# Shaping a minibinder for a Shewanella GIY-YIG protein

The surface this binder covers is a patch of beta strands and neighboring helices and loops on a GIY-YIG domain-containing protein from Shewanella. The strands display aromatic side chains, while the helices and loops are rich in lysine and arginine.

Target sequence: MTTSKKPAIVASAWFLYMVKCHNGHLYTGVTTDVSRRFAEHQAGGVKAAKFLKGKGPLTLVYQESQPDRSRALKREIAVKKLTRKQKLAMIASYENAQAKAT

Starting minibinder, 93 residues: SKLAKKLAKKLVKEAAKSDDLDEIAELIGKIVKLVFDAAIIAETKVAEKLAKKKEPEKKAQKIADKFEKLNPDSQFQGNSLVDRVIAYADELQ

Backbone model:
Amino acid sequence: MTTSKKPAIVASAWFLYMVKCHNGHLYTGVTTDVSRRFAEHQAGGVKAAKFLKGKGPLTLVYQESQPDRSRALKREIAVKKLTRKQKLAMIASYENAQAKAT
Amino acid sequence: SKLAKKLAKKLVKEAAKSDDLDEIAELIGKIVKLVFDAAIIAETKVAEKLAKKKEPEKKAQKIADKFEKLNPDSQFQGNSLVDRVIAYADELQ
């Protein structure tokens, strides 16, 4: 009962996320931990994406899980090819889903 | 075009093999002008290699800095390399 060896890969380890800059620019990234990665971007140090440095305040506006690194990469390519209007539609749908979950 | 895709694939392989951070940035700049998807693939392969080396974030920042100097008007998020390196290092833990 107390000796549980949880499989390290039972839950998704990869996420696609988007950050909105103060000026409205959108950044798309992939990570294994969205909360930590966003905090690193907000801090603006060596771990922050250069695209985001000096463009705060930053807002985390989208996230989705992916089953593995390969799927996260394919999703990132697809999302980065979208227009700004299409990305904003993704964000709006995400925000609506979050509001219903509250 | 078919020719651009063939050339981009060759350049991706060169970027993945290179240990020269400036050369990597130059190659990614050429690739993104040929085929956008290939540039992301190149960043992925470079990040996998860097994540196993010492100071991978600093190396990735140097590549991104050089890329931006060479390509000041590019809409490609060359700084995604730092993001990928961090994610891949986390996966290795």

All structures and outcomes here are computed, and none has been checked by experiment. Each variant is compared with the working design, the best one so far. Mutations are always in the binder.

## 1. L70R

Problem: L70, in binder helix 4, has no steady contact with the target. Is L70R a good idea or a bad idea for binding?

Solution: A bad idea; predicted binding drops sharply. No reliable bound arrangement emerges. The contacts don't explain this, though leucine may support the binder's own fold.

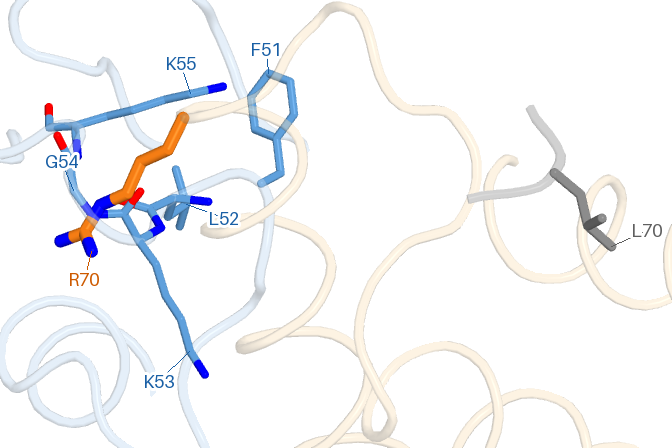
L70R overlaid on the earlier pose near target F51 and K53, with the old side chain gray, the new one orange and target residues blue. In every panel, a dashed line is a polar contact in that particular model; the text counts only contacts that most of the models share.

## 2. T44D/Q61N

Problem: T44 in helix 3 grazes target L73, and Q61 in helix 4 hydrogen-bonds to the backbone of target V46 and A48. Does T44D/Q61N compromise recognition?

Solution: Yes, modelled recognition suffers badly, and the binder's placement becomes uncertain. Asparagine may be too short to reach that backbone, but the two mutations' effects cannot be separated.

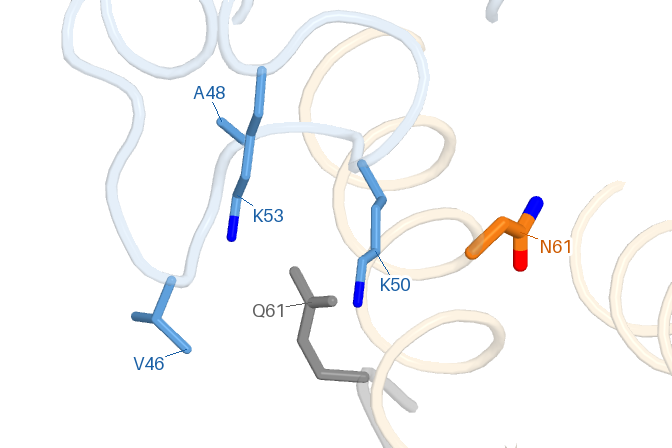
Q61N overlaid on the earlier pose, with target V46 and A48.

## 3. I86F

Problem: I86 in helix 5 rests against target R37 and K47. Should I86F count as a gain-of-binding variant?

Solution: No, it is predicted to lose a great deal of binding, with no convincing docked position. The ring may be too bulky to fit beside those long side chains.

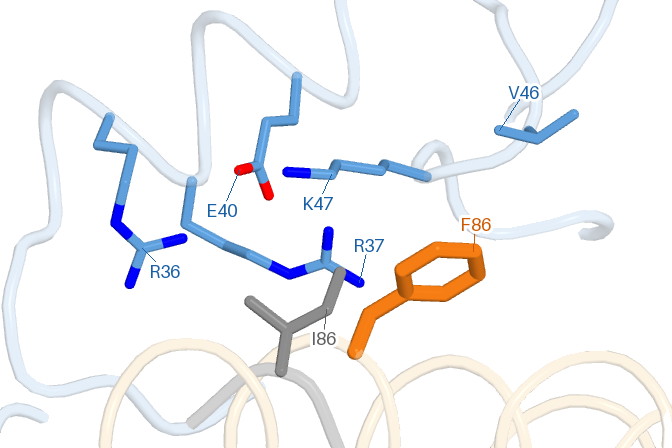
I86F with target R37, E40 and K47.

## 4. I86P

Problem: The same isoleucine, lying against target R37 and K47, now becomes proline. Does I86P sacrifice binding strength?

Solution: Yes, computed strength falls steeply, and the complex is poorly defined. Proline lacks the backbone NH that a helix relies on, so it probably distorts helix 5.

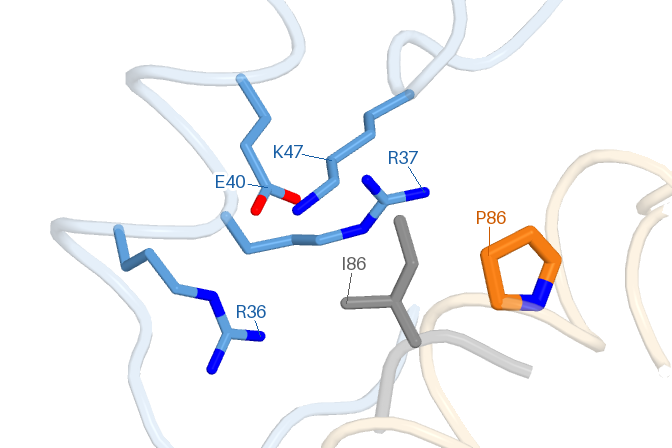
I86P with target R36, R37 and K47.

## 5. Q77N/N79F

Problem: In the loop before helix 5, Q77 brushes target L26, Y27, T28 and K80, while N79 leans on target A49 and K50. What is Q77N/N79F likely to do to binding?

Solution: It is predicted to enhance it greatly, and this becomes the working design. N77 hydrogen-bonds to target T28, while F79 has no steady partner. Binder E68 gains a salt bridge to target K50, S80 a hydrogen bond to target Y27, and V82 contact with target A49. The altered loop may seat its neighbors better, though neither mutation can be credited alone.

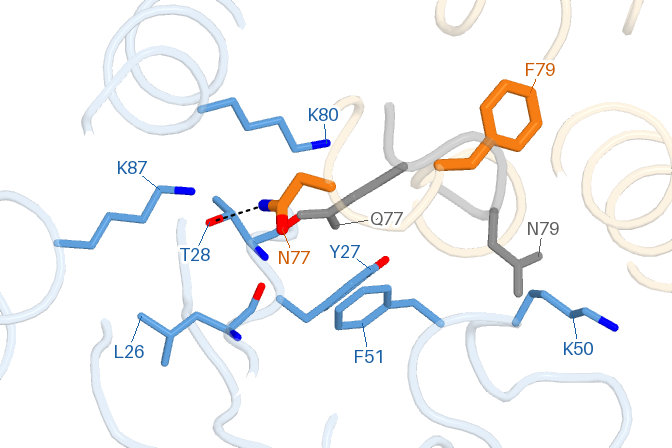
Q77N/N79F with target Y27, T28, K50 and F51.

## 6. F79E

Problem: The loop's new F79 makes no lasting target contact. Is F79E a good idea or a bad one?

Solution: A bad one; expected binding plunges, and no dependable pose remains. Direct contacts offer no explanation, but a negative charge might change the loop's shape.

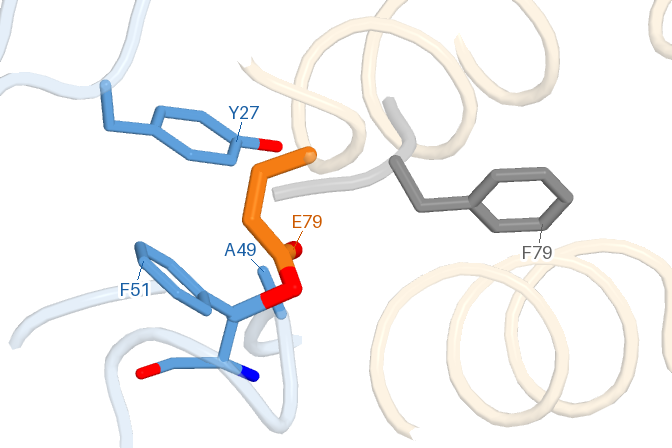
F79E with target Y27, A49 and F51.

## 7. R84K

Problem: R84 in helix 5 forms a salt bridge with target E76 but sits near the similarly charged target K80. Does R84K compromise recognition?

Solution: No, predicted recognition improves, and the mutation is kept. K84 retains the bridge, nestles against target V30 and is no longer close to K80. The slimmer lysine may fit well enough to offset the costs: binder S80 loses hydrogen bonds to target Y27 and T28, and binder E43 now lies near the negative target E76.

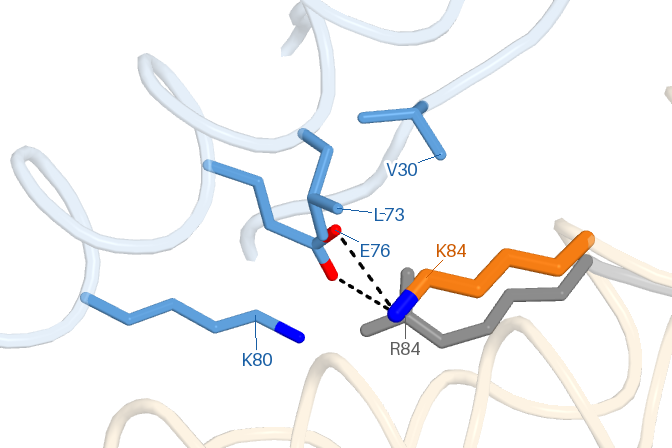
R84K with target V30, E76 and K80.

## 8. F36L

Problem: F36 in helix 3 lies against target K80 and K81. Should F36L be considered a gain-of-binding variant?

Solution: Yes, it gains modelled binding and joins the working design. L36 keeps only the K81 contact, so its contacts don't account for the gain. Perhaps the smaller, helix-friendly leucine sits more comfortably.

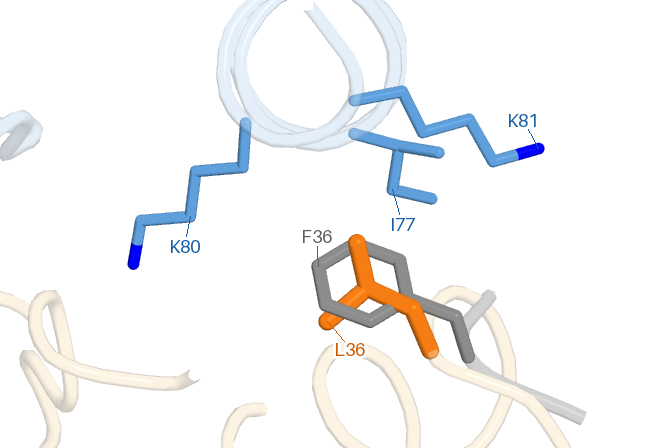
F36L with target I77, K80 and K81.

## 9. D90Q

Problem: D90 in helix 5 hydrogen-bonds to target T32 and forms a salt bridge with target R36. Does D90Q sacrifice binding strength?

Solution: Yes, much of the predicted strength goes. Q90 finds no steady partner, binder N77 leaves target F51, and binder E91 stops packing against target W14. The charge pair probably anchors this end of the helix.

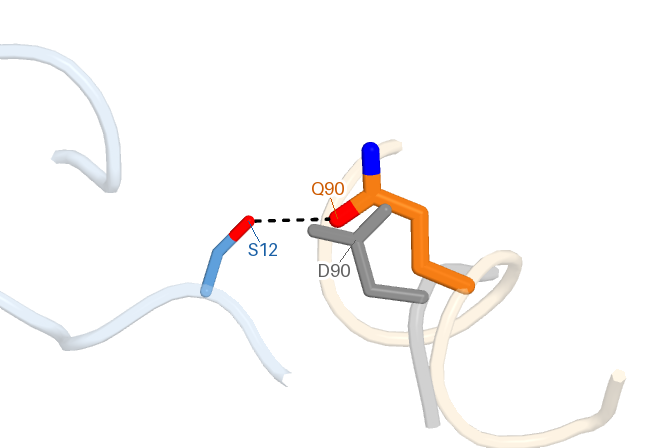
D90Q near target S12, with the old binder overlaid on the new pose.

## 10. S80E

Problem: S80, at the start of helix 5, hydrogen-bonds to target E76 and K80. What is S80E likely to do to binding?

Solution: It is expected to diminish it severely, and the binder no longer docks convincingly. Glutamate may crowd a spot suited to serine while also repelling E76.

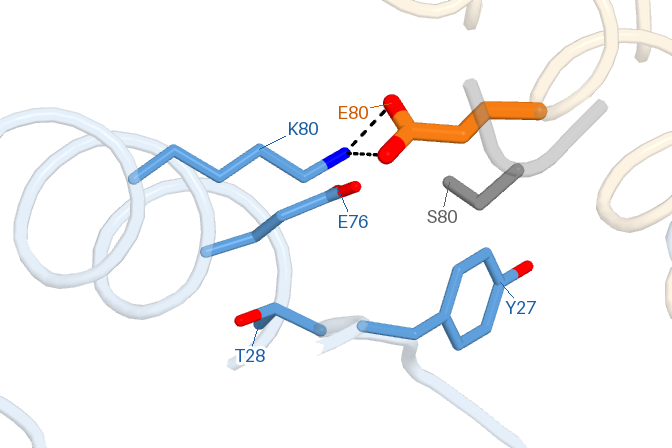
S80E with target Y27, E76 and K80.

## 11. E57Q

Problem: E57 in helix 4 sits against target K47. Is E57Q a good or a bad idea for binding?

Solution: Bad; computed binding drops a long way. Q57 only skims target V46 and K47, and binder N77 loses target F51. Since glutamine is about the same size, the missing attraction to lysine is a plausible cause.

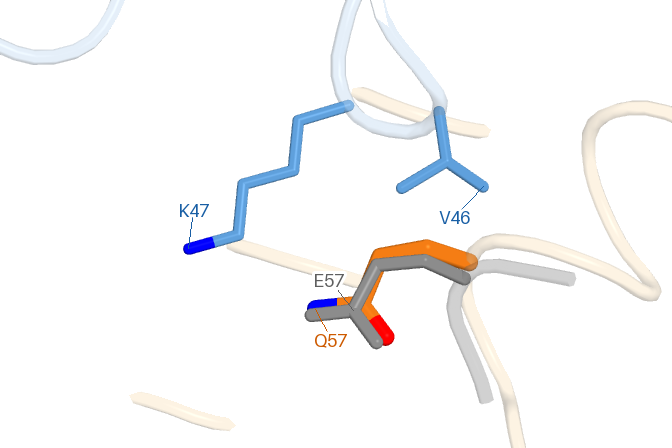
E57Q with target V46 and K47.

## 12. N77Q/E91L

Problem: The loop's N77 touches target F51, while E91 in helix 5 rests on target W14 and hydrogen-bonds to it. Does N77Q/E91L compromise recognition?

Solution: Yes, predicted recognition is heavily compromised, leaving the pose in doubt. Leucine's side chain cannot make that hydrogen bond, and glutamine may suit the loop less well. Either or both could be responsible.

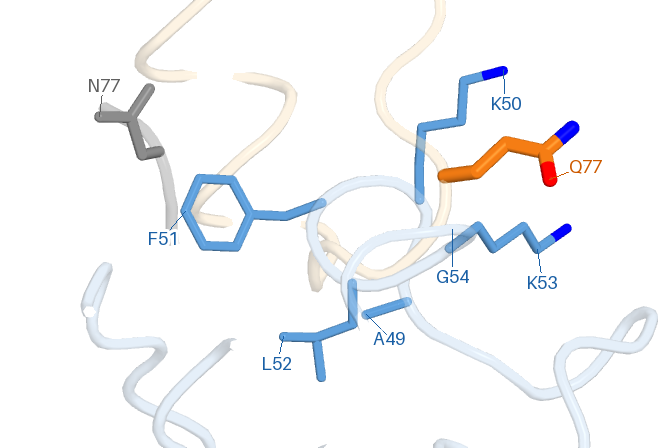
N77Q overlaid on the earlier pose, with target K50 and F51.

## 13. G78V

Problem: G78, in the same loop, hydrogen-bonds through its backbone to target K80. Does G78V qualify as a gain-of-binding variant?

Solution: No, the modelled loss is large. V78 holds no steady contact, binder N77 parts from target F51, and binder S80 loses its bond to target E76. The loop may need a backbone shape that is easy for glycine and strained for valine.

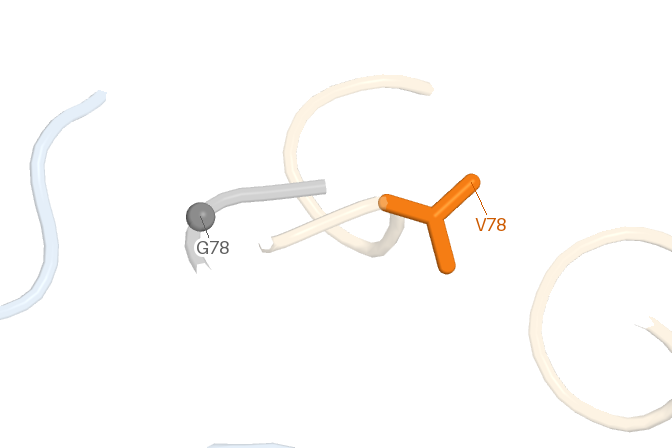
G78V, with the old binder overlaid on the new pose and no target residue near enough to draw.

## 14. S80F/Y88W

Problem: In helix 5, S80 hydrogen-bonds to target E76 and K80. Y88 lies against target W14 and R69, hydrogen-bonding to the latter. Does S80F/Y88W sacrifice binding strength?

Solution: Yes, predicted strength falls drastically, and no trustworthy complex results. Both mutations add bulk and remove a hydroxyl, so crowding or lost hydrogen bonds at either position could explain it.

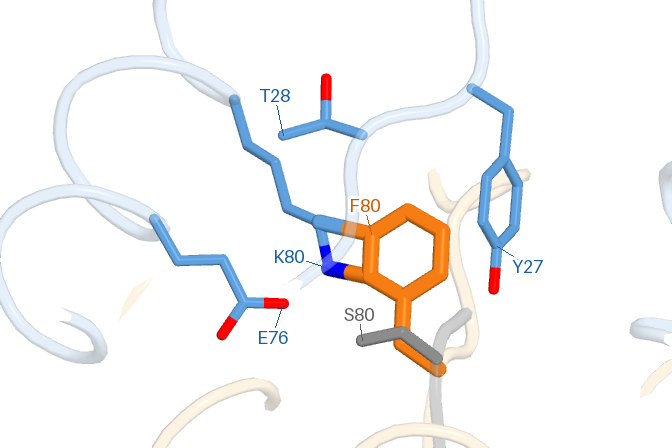
S80F with target Y27, E76 and K80.

## 15. L36P

Problem: L36 in helix 3 presses against target K81. What is L36P likely to do to binding?

Solution: It is predicted to weaken it substantially. P36 has no steady contact, although binder D37 now packs against K81. Proline probably disturbs the helix as well as removing leucine's reach.

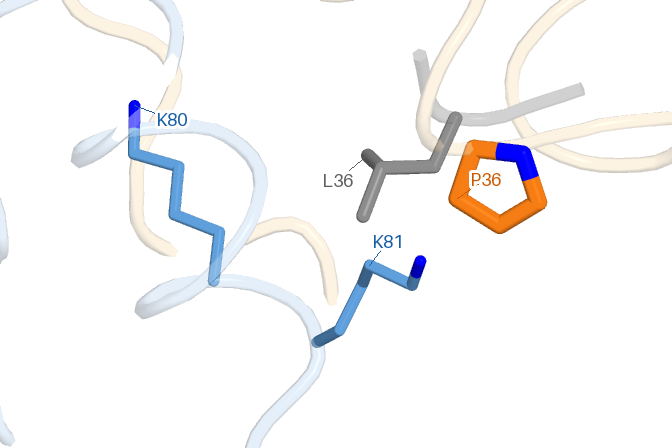
L36P with target K80 and K81.

## 16. K62E

Problem: K62 in helix 4 has no persistent target contact. Is the charge reversal K62E a good idea or a bad idea?

Solution: A bad idea; modelled binding falls sharply, and the docking becomes unreliable. The contacts leave this unexplained, though charge pairing within the binder might be upset.

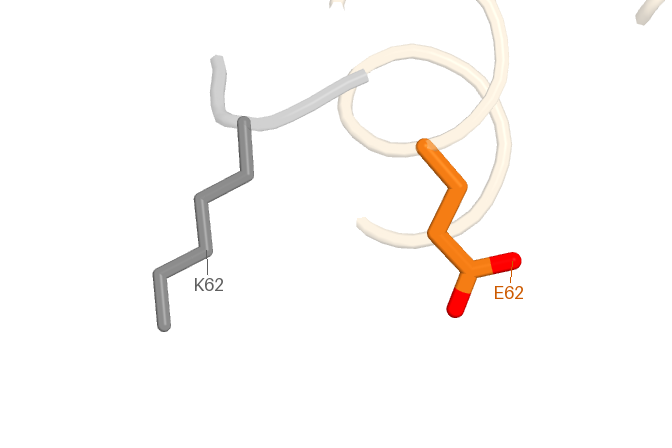
K62E overlaid on the earlier pose, with no target residue near enough to draw.

## What this target wants

The best design carries F36L/Q77N/N79F/R84K. It is predicted to bind far better than the starting design, through a confidently modelled interface.

Final sequence: SKLAKKLAKKLVKEAAKSDDLDEIAELIGKIVKLVLDAAIIAETKVAEKLAKKKEPEKKAQKIADKFEKLNPDSQFNGFSLVDKVIAYADELQ

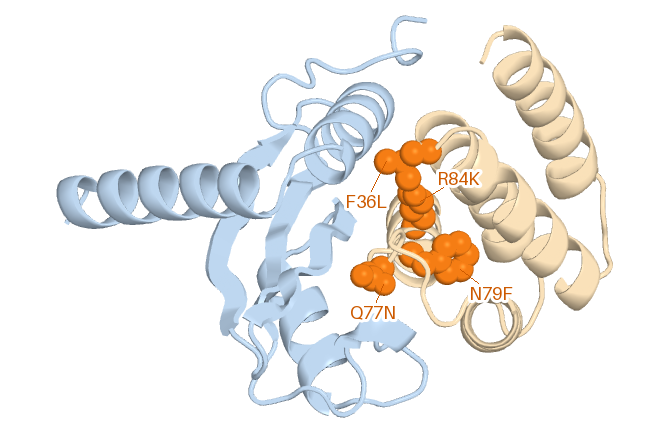
The final complex, with the target pale blue, the binder pale orange and the F36L/Q77N/N79F/R84K side chains as orange spheres.

The predictions favor an interface centered on helix 5, with acidic side chains facing the target's arginines and hydrogen-bond donors. Binder D83 engages target Y17, Y27, V30 and R37, D90 pairs with target R36, and E91 joins A87 and Y88 around target W14. Of these, only D90 is tested alone. Along the same helix, the preferred residues are a small serine at 80, lysine at 84 opposite target E76, and isoleucine at 86 against target K47.

Around that helix, the predictions favor the N77, G78, F79 loop, leucine at 36 against target K81, and a negative charge at 57 beside target K47. Further contacts come from binder D37 and I40 on target I77, E48 on target R69, Q61 on the target backbone, and D65 and E68 on target K50.

They argue against proline in the contact helices, extra bulk at 78, 80 or 86, and neutralizing E57 or D90. Positions without steady target contacts also deserve care, since adding or reversing charge at 62, 70 or 79 greatly lowers predicted binding.